The binder in this story covers a mostly helical patch of uroporphyrin-III C-methyltransferase. One helix presents a mix of charged and greasy side chains, and beside it a second helix leads into a short strand at the end of the chain. The binder is a nanobody, numbered sequentially along its chain rather than by an antibody scheme. Every structure and binding outcome here is a computer prediction, with nothing measured at the bench.

The target: MIYIKRIYDKYTPEEGFRVLVERLWPRGISKEKAHIDLWMKDIAPSTELRKWFNHEDEKWEEFVKRYTIELSGNEEIGKLKELVKEHTKVTFVYSARNVEHNSAVALKNIVESIDSHIS

The starting nanobody: QLQLVESGGGLVQAGGSLRLSCTASGSTPPDGWFRQGPGKEREFVAYISSKDDDTYYADSVKGRFTISRDNAKNTLYLQMNSLKSEDTAVYYCAALDIKNGKFLIVWGKGTRVTVSS

The two are predicted to dock like this:
């Protein structure tokens, strides 16, 4: 099971294995208080893609498509898929303010969809 | 329901060319090609953006393959030139779509390309 949580929200032990999927460490929170089990900074969208998206909701669909392309060549995607298989619960942790359209939401959707058959 | 049908696969000698087509039965246009070689995971080949017609290619095919589309026919193409034995795979077209806020990849049935030495 993959879950999504903002790093600034209250931590609970029921979140399982917590993976930070941001390129930079979030401001204002120490590693000790964040309860992050693994920081996978290289799974995050490229700097170019992030700047292009600029949190503009109208770009969300194209952002997810371009992020999927980046992940197909990303060496960390295999490691992430193994972590999801090894743990009953994995939480993708993010820092962005937009809870609906952020890179963690995109990553969850892509990981759950990448091997889908024709629907 | 959206359905994608690929065609144009076949047997070809190394150095040869093939053109793949993918026709969609619904309103969502296909925008990507992937492939799966024997015993391998499905891998990205090419993508064309519906917003700005920008194209993206895997390094292994860059300069040899060209993705294009015909919006009037709701058809996606992949021109494959200078084919190598390593290009042997089942080729899938894909439509990357957002439905009710959820991301979905719709895959075609695949078309086999075999490149002989």
């Amino acid at each position: 099971m993959i879950y999504i949580k903002r790093i600034y929200d209250k931590y609970t032990p029921e979140e399982g294995f917590r993976v930070l999927v941001e390129r930079l460490w979030p401001r204002g929170i120490s590693k000790e208080k964040a309860h992050i089990d693994l920081w996978m900074k290289d799974i995050a969208p490229s700097t170019e893609l992030r700047k292009w998206f600029n949190h503009e909701d109208e770009k969300w669909e194209e952002f997810v498509k371009r992020y999927t392309i980046e992940l197909s060549g990303n060496e960390e995607i295999g490691k992430l898929k193994e972590l999801v298989k090894e743990h009953t619960k994995v939480t993708f942790v993010y820092s962005a303010r937009n809870v609906e359209h952020n890179s963690a939401v995109a990553l969850k959707n892509i990981v759950e969809s990448i091997d889908s058959h024709i629907s | 329901q959206l359905q994608l049908v690929e065609s144009g696969g076949g047997l070809v000698q190394a150095g040869g060319s093939l053109r793949l087509s993918c026709t969609a039965s619904g309103s969502t246009p296909p925008d990507g090609w992937f492939r799966q070689g024997p015993g391998k995971e499905r891998e990205f080949v090419a993508y064309i953006s519906s917003k700005d017609d920008d194209t993206y290619y895997a390094d292994s095919v860059k300069g040899r393959f060209t993705i294009s589309r015909d919006n009037a026919k709701n058809t996606l193409y992949l021109q494959m030139n200078s084919l190598k034995s390593e290009d042997t795979a089942v080729y899938y077209c894909a439509a990357l779509d957002i439905k009710n806020g959820k991301f979905l990849i719709v895959w075609g049935k695949g078309t086999r390309v075999t490149v002989s030495s």

At the outset, the nanobody's Asp31 in CDR1 and Asp52 in CDR2 form salt bridges with the target's Lys65 and Arg66, respectively. Its Tyr47 and Ser49 hydrogen-bond to target Glu62, while CDR3 reaches across both helices. Each round applies several swaps to the best design so far, called the reference. Swapped positions always belong to the nanobody.

How do L96F, F103L and I105M, all in CDR3, change binding? They boost predicted binding, and the variant becomes the reference. Phe96 rests on target Lys65 and Thr68 as leucine did, minus a backbone hydrogen bond. Leu103 keeps target Ile110 and Ser113 but gives up the ring's other contacts, and Met105 only grazes the surface where isoleucine pressed on Ser113. Nanobody Gly101 gains a backbone hydrogen bond to target Asn109. The loop may settle more comfortably, though the contacts alone don't explain the gain.

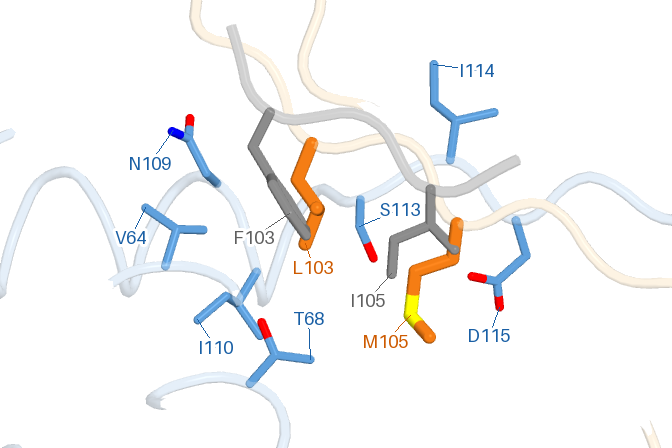
F103L and I105M, with old side chains in gray, new ones in orange, and target residues including Thr68, Ile110 and Ser113 in blue. The close-ups each come from a single predicted structure, whose polar contacts are dashed; the text goes by what most predictions agree on, which may be fewer bonds.

Do S49P, D52L and L103Y hurt or help? They hurt in the prediction, so the reference stays. Pro49 has no hydroxyl to offer target Glu62, and Leu52 trades the salt bridge with target Arg66 for contact with target Trp52. Tyr103 makes a backbone hydrogen bond to target Ser113 but loses leucine's packing. Nanobody Lys51 also lets go of target Glu58. Any of these losses could contribute.

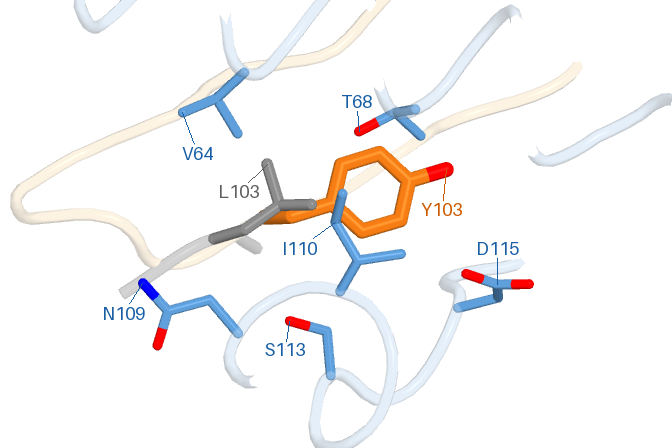
L103Y beside target Asn109, Ile110 and Ser113.

Where does a variant with K51V, I98V and G101N land? Its predicted binding is on par with the reference, and it is set aside. In CDR2, Val51 leans on target Glu62, replacing lysine's hydrogen bond to the backbone of target Glu58. In CDR3, Val98 still meets target Glu61 and Val64, and Asn101 preserves the backbone bond to target Asn109.

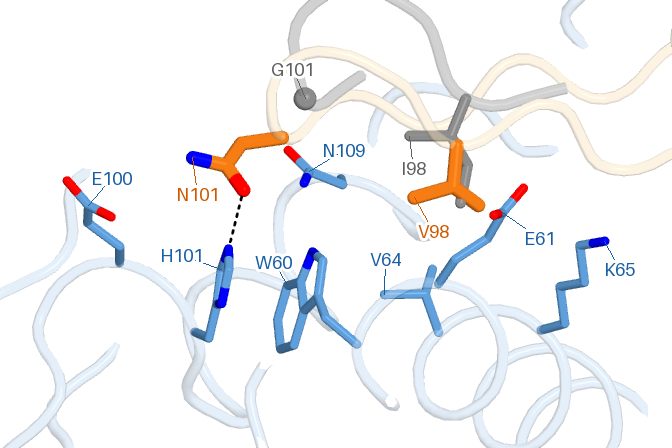
I98V and G101N near target Glu61, Val64 and Asn109.

What do K51V, D54V and K102H do to binding? They strengthen it in the model, and all are carried forward. Val51 drops the bond to target Glu58 and only brushes Glu62. Val54, like the aspartate before it, skims target Arg66, and His102 remains at the fringe by target Asn109. Nanobody Asp52 even ends up near the like charge of target Glu62. Nothing in these contacts readily explains the improvement.

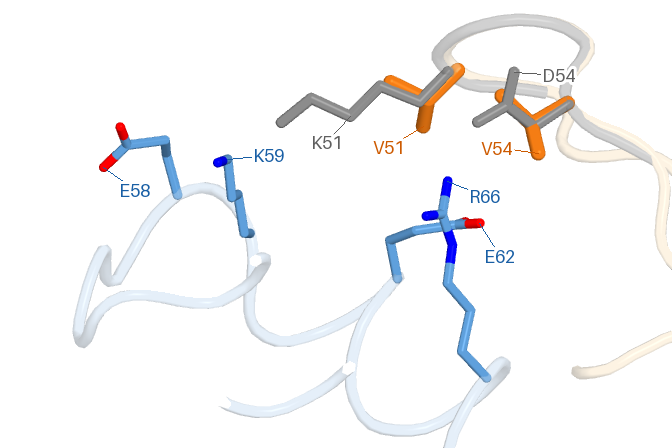
K51V and D54V with target Glu58, Lys59, Glu62 and Arg66.

Are D31S, D52S and I98E a help or a hindrance? They are a large hindrance to predicted binding and are dropped. The serines cannot sustain the salt bridges to target Lys65 and Arg66. Glu98 leaves target Glu61, where isoleucine rested, plausibly because the acids repel. Nanobody Leu103 also lifts off target Ile110 and Ser113, so the disturbance reaches both helices.

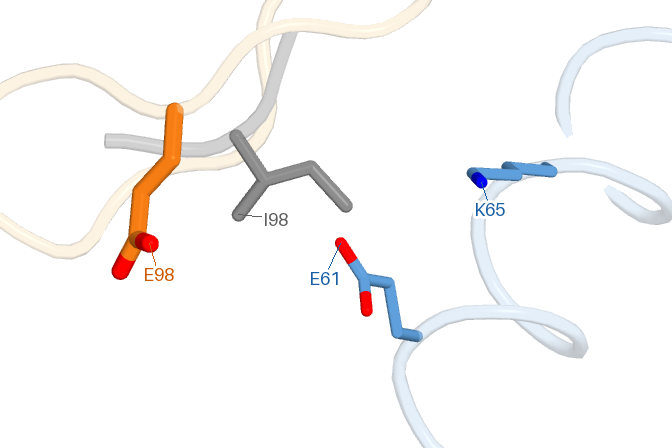
I98E beside target Glu61 and Lys65.

Where do D31N, D52N and L103I put the design? They put it far below the reference, with no reliable binding position predicted. Asparagine keeps aspartate's shape but lacks the charge that paired with target Lys65 and Arg66. Isoleucine branches closer to the backbone than the leucine that lay on target Ile110. Lost charge is a likely cause, but the shape at 103 may matter too.

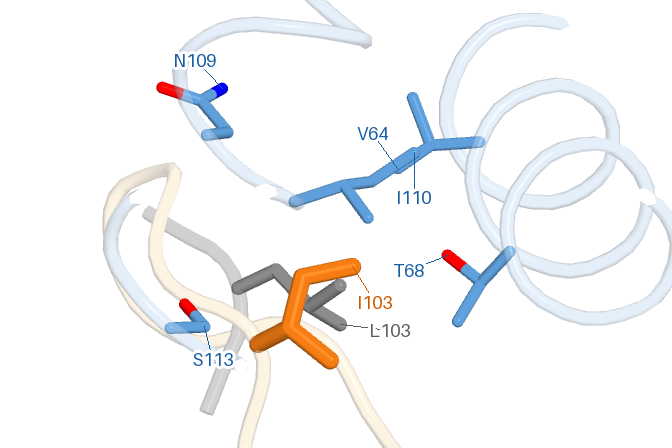
L103I among target Val64, Thr68, Ile110 and Ser113.

How does binding respond to Y47H, Y56D and L104F? Predicted binding erodes sharply, and the model cannot place this variant with confidence. In the reference, the framework residue Tyr47 hydrogen-bonds to target Glu62 while lying across Lys65 and Ile69, a double job that the shorter histidine may not manage. Tyr56 only grazed target Arg66 and Leu104 had no lasting contact, which makes position 47 the leading suspect.

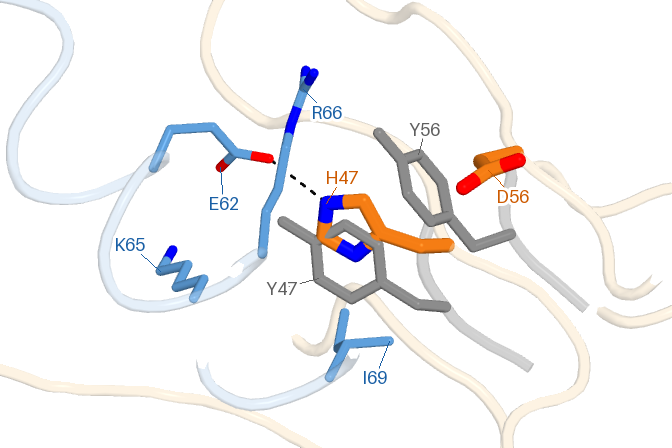
Y47H and Y56D with target Glu62, Lys65, Arg66 and Ile69.

Do S49I, I98T and G101L help or hurt? They hurt badly in the prediction, leaving the complex's arrangement uncertain. Isoleucine at 49 removes the hydroxyl that bonded to target Glu62, threonine makes the contact with target Glu61 more polar, and leucine replaces a flexible glycine beside target Asn109. Glycine itself seems dispensable, since asparagine was tolerated there earlier.

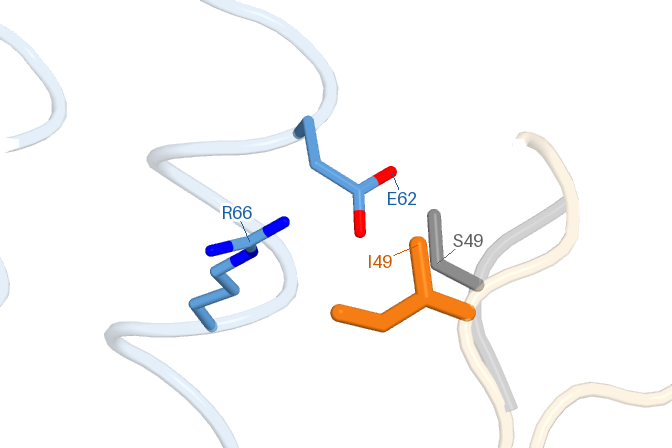
S49I next to target Glu62 and Arg66.

How does a variant with Y47N, S49R, S50G and G101E compare with the reference? It is predicted to fall far below, without a dependable docking position. Tyr47 and Ser49, both partners of target Glu62, disappear together. Arginine could in principle pair with that acid, but may be too long for a serine's space. Ser50 only skimmed target Lys65 and Gly101 bonded through its backbone, so those swaps are less obvious culprits.

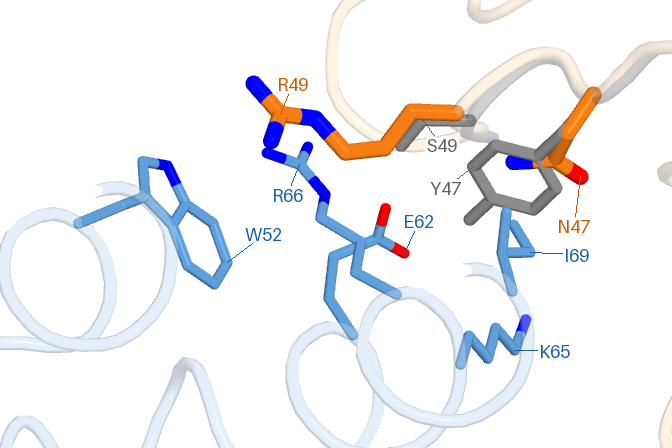
Y47N and S49R, overlaid on the reference pose, near target Glu62, Lys65, Arg66 and Ile69.

What effect do V54I, I98V, G101N and L104R have? They leave computed binding about as it is and are not kept. Ile54 stays at the edge of target Arg66, while Val98 touches target Lys65 as well as Glu61. Asn101 adds a hydrogen bond to target Trp60, and Arg104 comes within brushing distance of target Ser113 and Asp115. Nanobody Leu103 slips off Ser113, perhaps offsetting those additions.

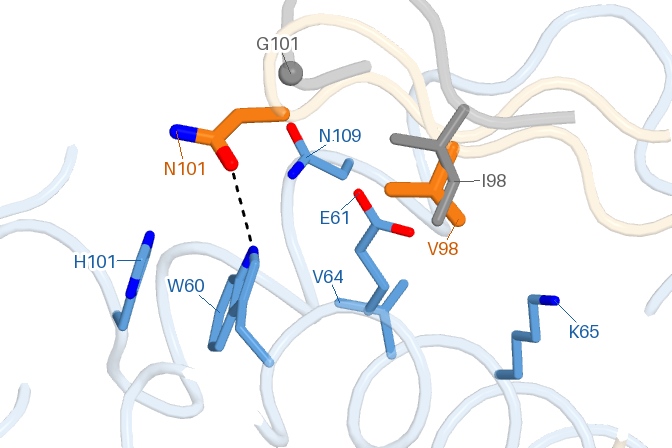
I98V and G101N with target Trp60, Glu61, Lys65 and Asn109.

Does the binder gain or lose from Y47R, V54S, G101A and M105H? It loses heavily in the model, which finds no convincing placement. Arginine replaces the tyrosine ring with a positive charge beside target Lys65, probably a poor match. Val54 and Met105 made only glancing contacts and Gly101 used its backbone, although their replacements cannot be cleared of blame.

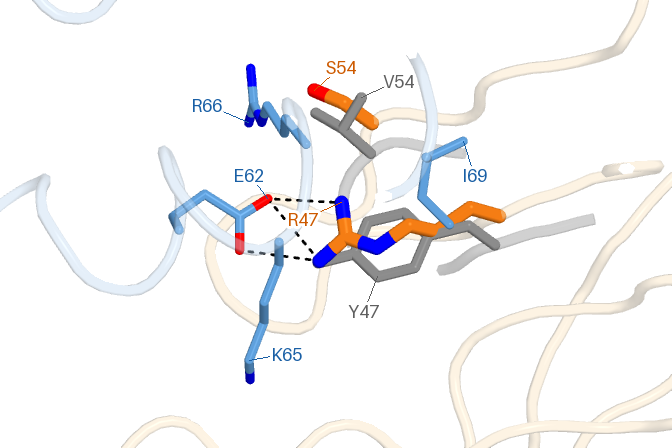
Y47R and V54S near target Glu62, Lys65, Arg66 and Ile69.

Where does the combination of D31Y, S49G and I98H land? It lands far below the reference in predicted binding. Tyr31 loses the salt bridge to target Lys65, and Gly49 the hydrogen bond to target Glu62. There are replacements: His98 hydrogen-bonds to target Glu61 instead of packing against it, and nanobody Ser50 bonds to Glu62 and Lys65. These apparently cannot cover the losses, which include nanobody Leu103's hold on target Ile110.

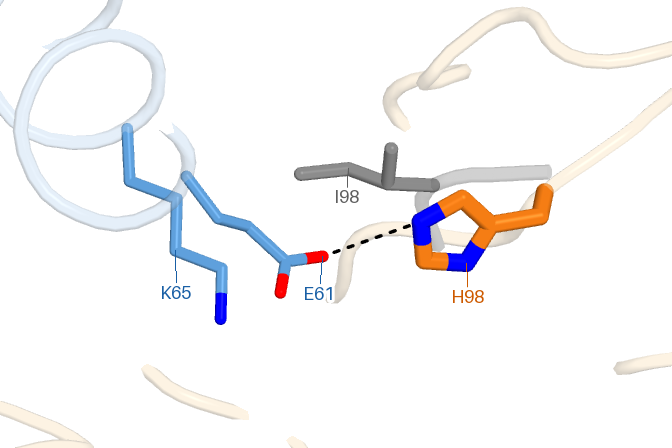
I98H beside target Glu61 and Lys65.

How do S49H, Y56Q, I98Y and V106I alter binding? They erode it in the prediction, and the reference stands. His49 turns to target Arg66, leaving Glu62 to nanobody Ser50. Gln56 loses a faint contact and Ile106 gains light ones along the target's strand. Tyr98 exchanges packing on target Glu61 for a hydrogen bond, and nanobody Leu103 again leaves target Ile110. A bulky polar residue at 98 may push CDR3 out of position.

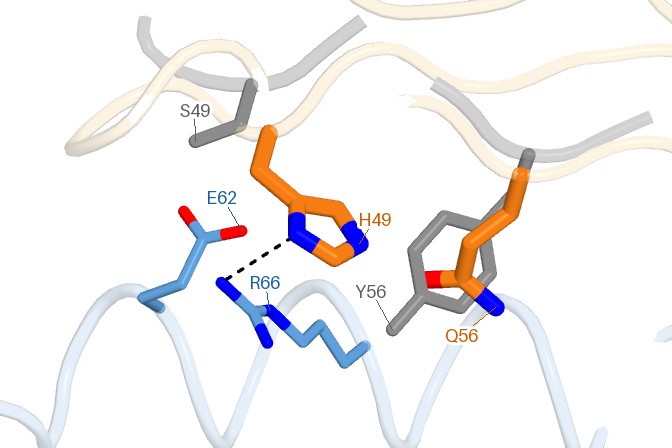
S49H and Y56Q with target Glu62 and Arg66.

Do D31S, Y47F and D52E hurt or help? They hurt predicted binding a great deal. Phe47 still lies on target Lys65 and Ile69, but has no hydroxyl for Glu62. Ser31 gives up its salt bridge, and Glu52 only grazes target Arg66 despite keeping the negative charge, which suggests that length matters there too. Nanobody Gly101 and Leu103 also lose their grip on the second helix.

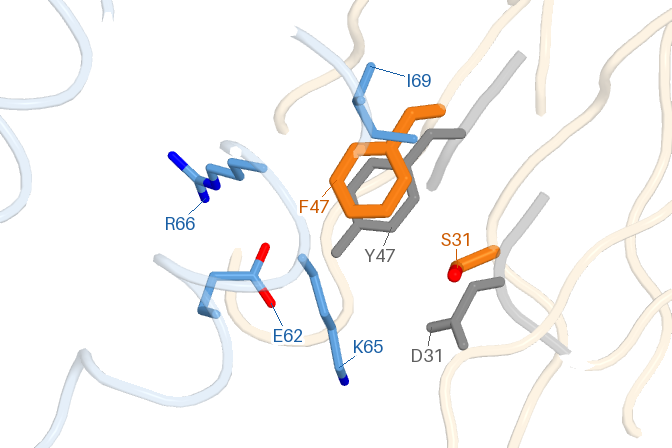
Y47F and D31S beside target Glu62, Lys65, Arg66 and Ile69.

Where do F96I, L103T and M105S leave the design? They leave it far below the reference in the model. Ile96 retains target Lys65 and Thr68 but misses Ile69, which phenylalanine reaches in the current reference. Thr103 shifts from target Ile110 to Asn109, and Ser105 stays peripheral. Smaller CDR3 side chains probably cover too little of the greasy surface across the helices.

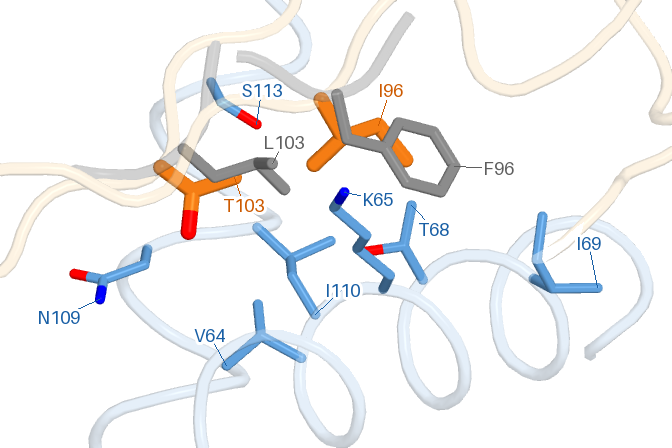
L103T and F96I among target Lys65, Thr68, Ile69, Asn109 and Ile110.

What happens to binding with Y47I, F96G, I98H and L104A? It is predicted to weaken greatly, and no trustworthy arrangement emerges. The rings at 47 and 96 both lay on target Lys65 and Ile69, and both are gone, along with the isoleucine that met target Glu61. Stripping that packing from one helix is a likelier cause than trimming Leu104, which had no stable partner.

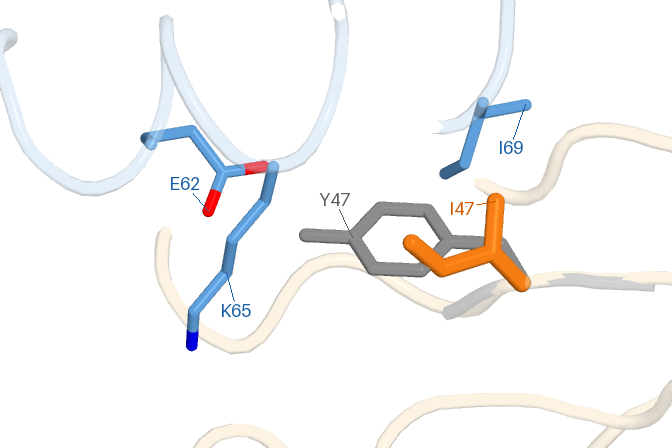
Y47I, overlaid on the reference pose, with target Glu62, Lys65 and Ile69.

Are D53G, I98V, N100R and L104I a help or a hindrance? They help predicted binding, and the variant becomes the reference. Val98 nestles against target Glu61, Val64 and Lys65, where isoleucine met only Glu61. Ile104 now brushes the target's strand, and positions 53 and 100 remain without lasting contacts. Nanobody Trp107 gains a hydrogen bond to target Asp115, while Gly101 loses its bond to target Asn109. Since I98V also appeared in rounds that came out level, it cannot take the credit alone.

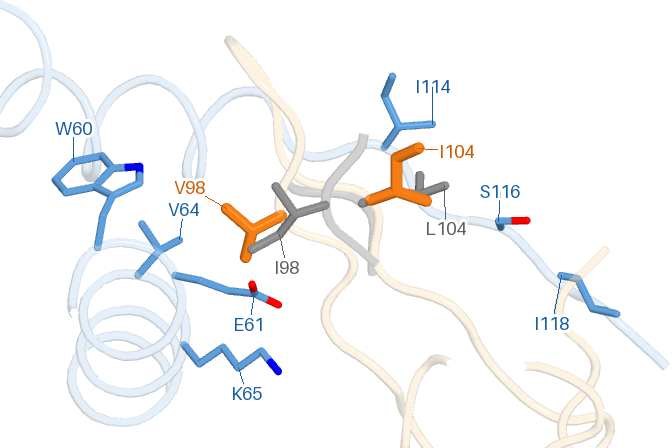
I98V and L104I near target Glu61, Val64, Lys65, Ile114 and Ser116.

Where does a variant with Y47R, F96T, R100S and L103W land? It falls far below the reference in the prediction, with its placement unresolved. The rings over target Lys65 and Ile69 are removed again. Tryptophan may also crowd the spot where Leu103 rested on target Ile110 and Ser113 and bonded, backbone to backbone, with Ile114. Arg100 had no steady contact to lose.

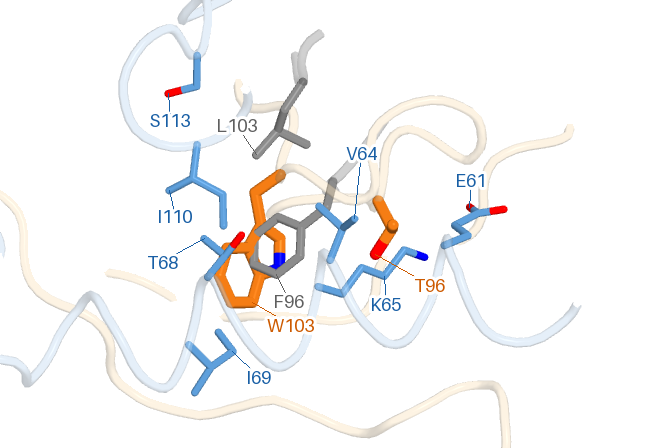
L103W and F96T, overlaid on the reference pose, with target Lys65, Thr68, Ile69, Ile110 and Ser113.

The best design is therefore the one from round 17, carrying K51V, D53G, D54V, L96F, I98V, N100R, K102H, F103L, L104I and I105M. It is predicted to bind far better than the starting nanobody, through a confidently modelled interface.

Its sequence: QLQLVESGGGLVQAGGSLRLSCTASGSTPPDGWFRQGPGKEREFVAYISSVDGVTYYADSVKGRFTISRDNAKNTLYLQMNSLKSEDTAVYYCAAFDVKRGHLIMVWGKGTRVTVSS

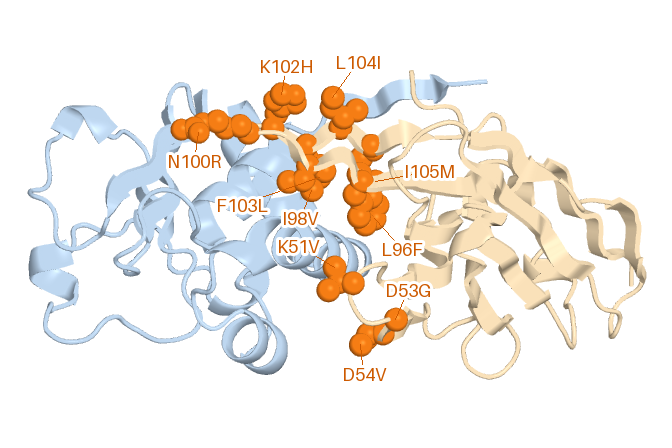
The whole final complex, with the target in pale blue, the nanobody in pale orange and side chains that differ from the start as orange spheres.

What does this target want from a binder? Swaps always came in groups, so the preference at any one position is an inference. Along the first helix, the predictions favor aspartates at nanobody positions 31 and 52, facing target Lys65 and Arg66. They also favor a small hydroxyl at 49 for target Glu62, and a tyrosine at 47 that bonds to the same acid while covering Lys65 and Ile69.

In CDR3, they favor well-sized hydrophobic side chains: phenylalanine at 96, valine or isoleucine at 98, and leucine at 103 against target Ile110. In the final model, the backbones of nanobody Leu103, Met105 and Trp107 also pair with the target's strand at Ile114 and Ser116. Nanobody positions 51, 54, 101 and 104 allow some variety. The predictions argue against neutralizing the aspartates at 31 and 52, replacing the binder's Tyr47 or Ser49, shrinking the ring at 96, or putting polar or bulky side chains at 98 and 103.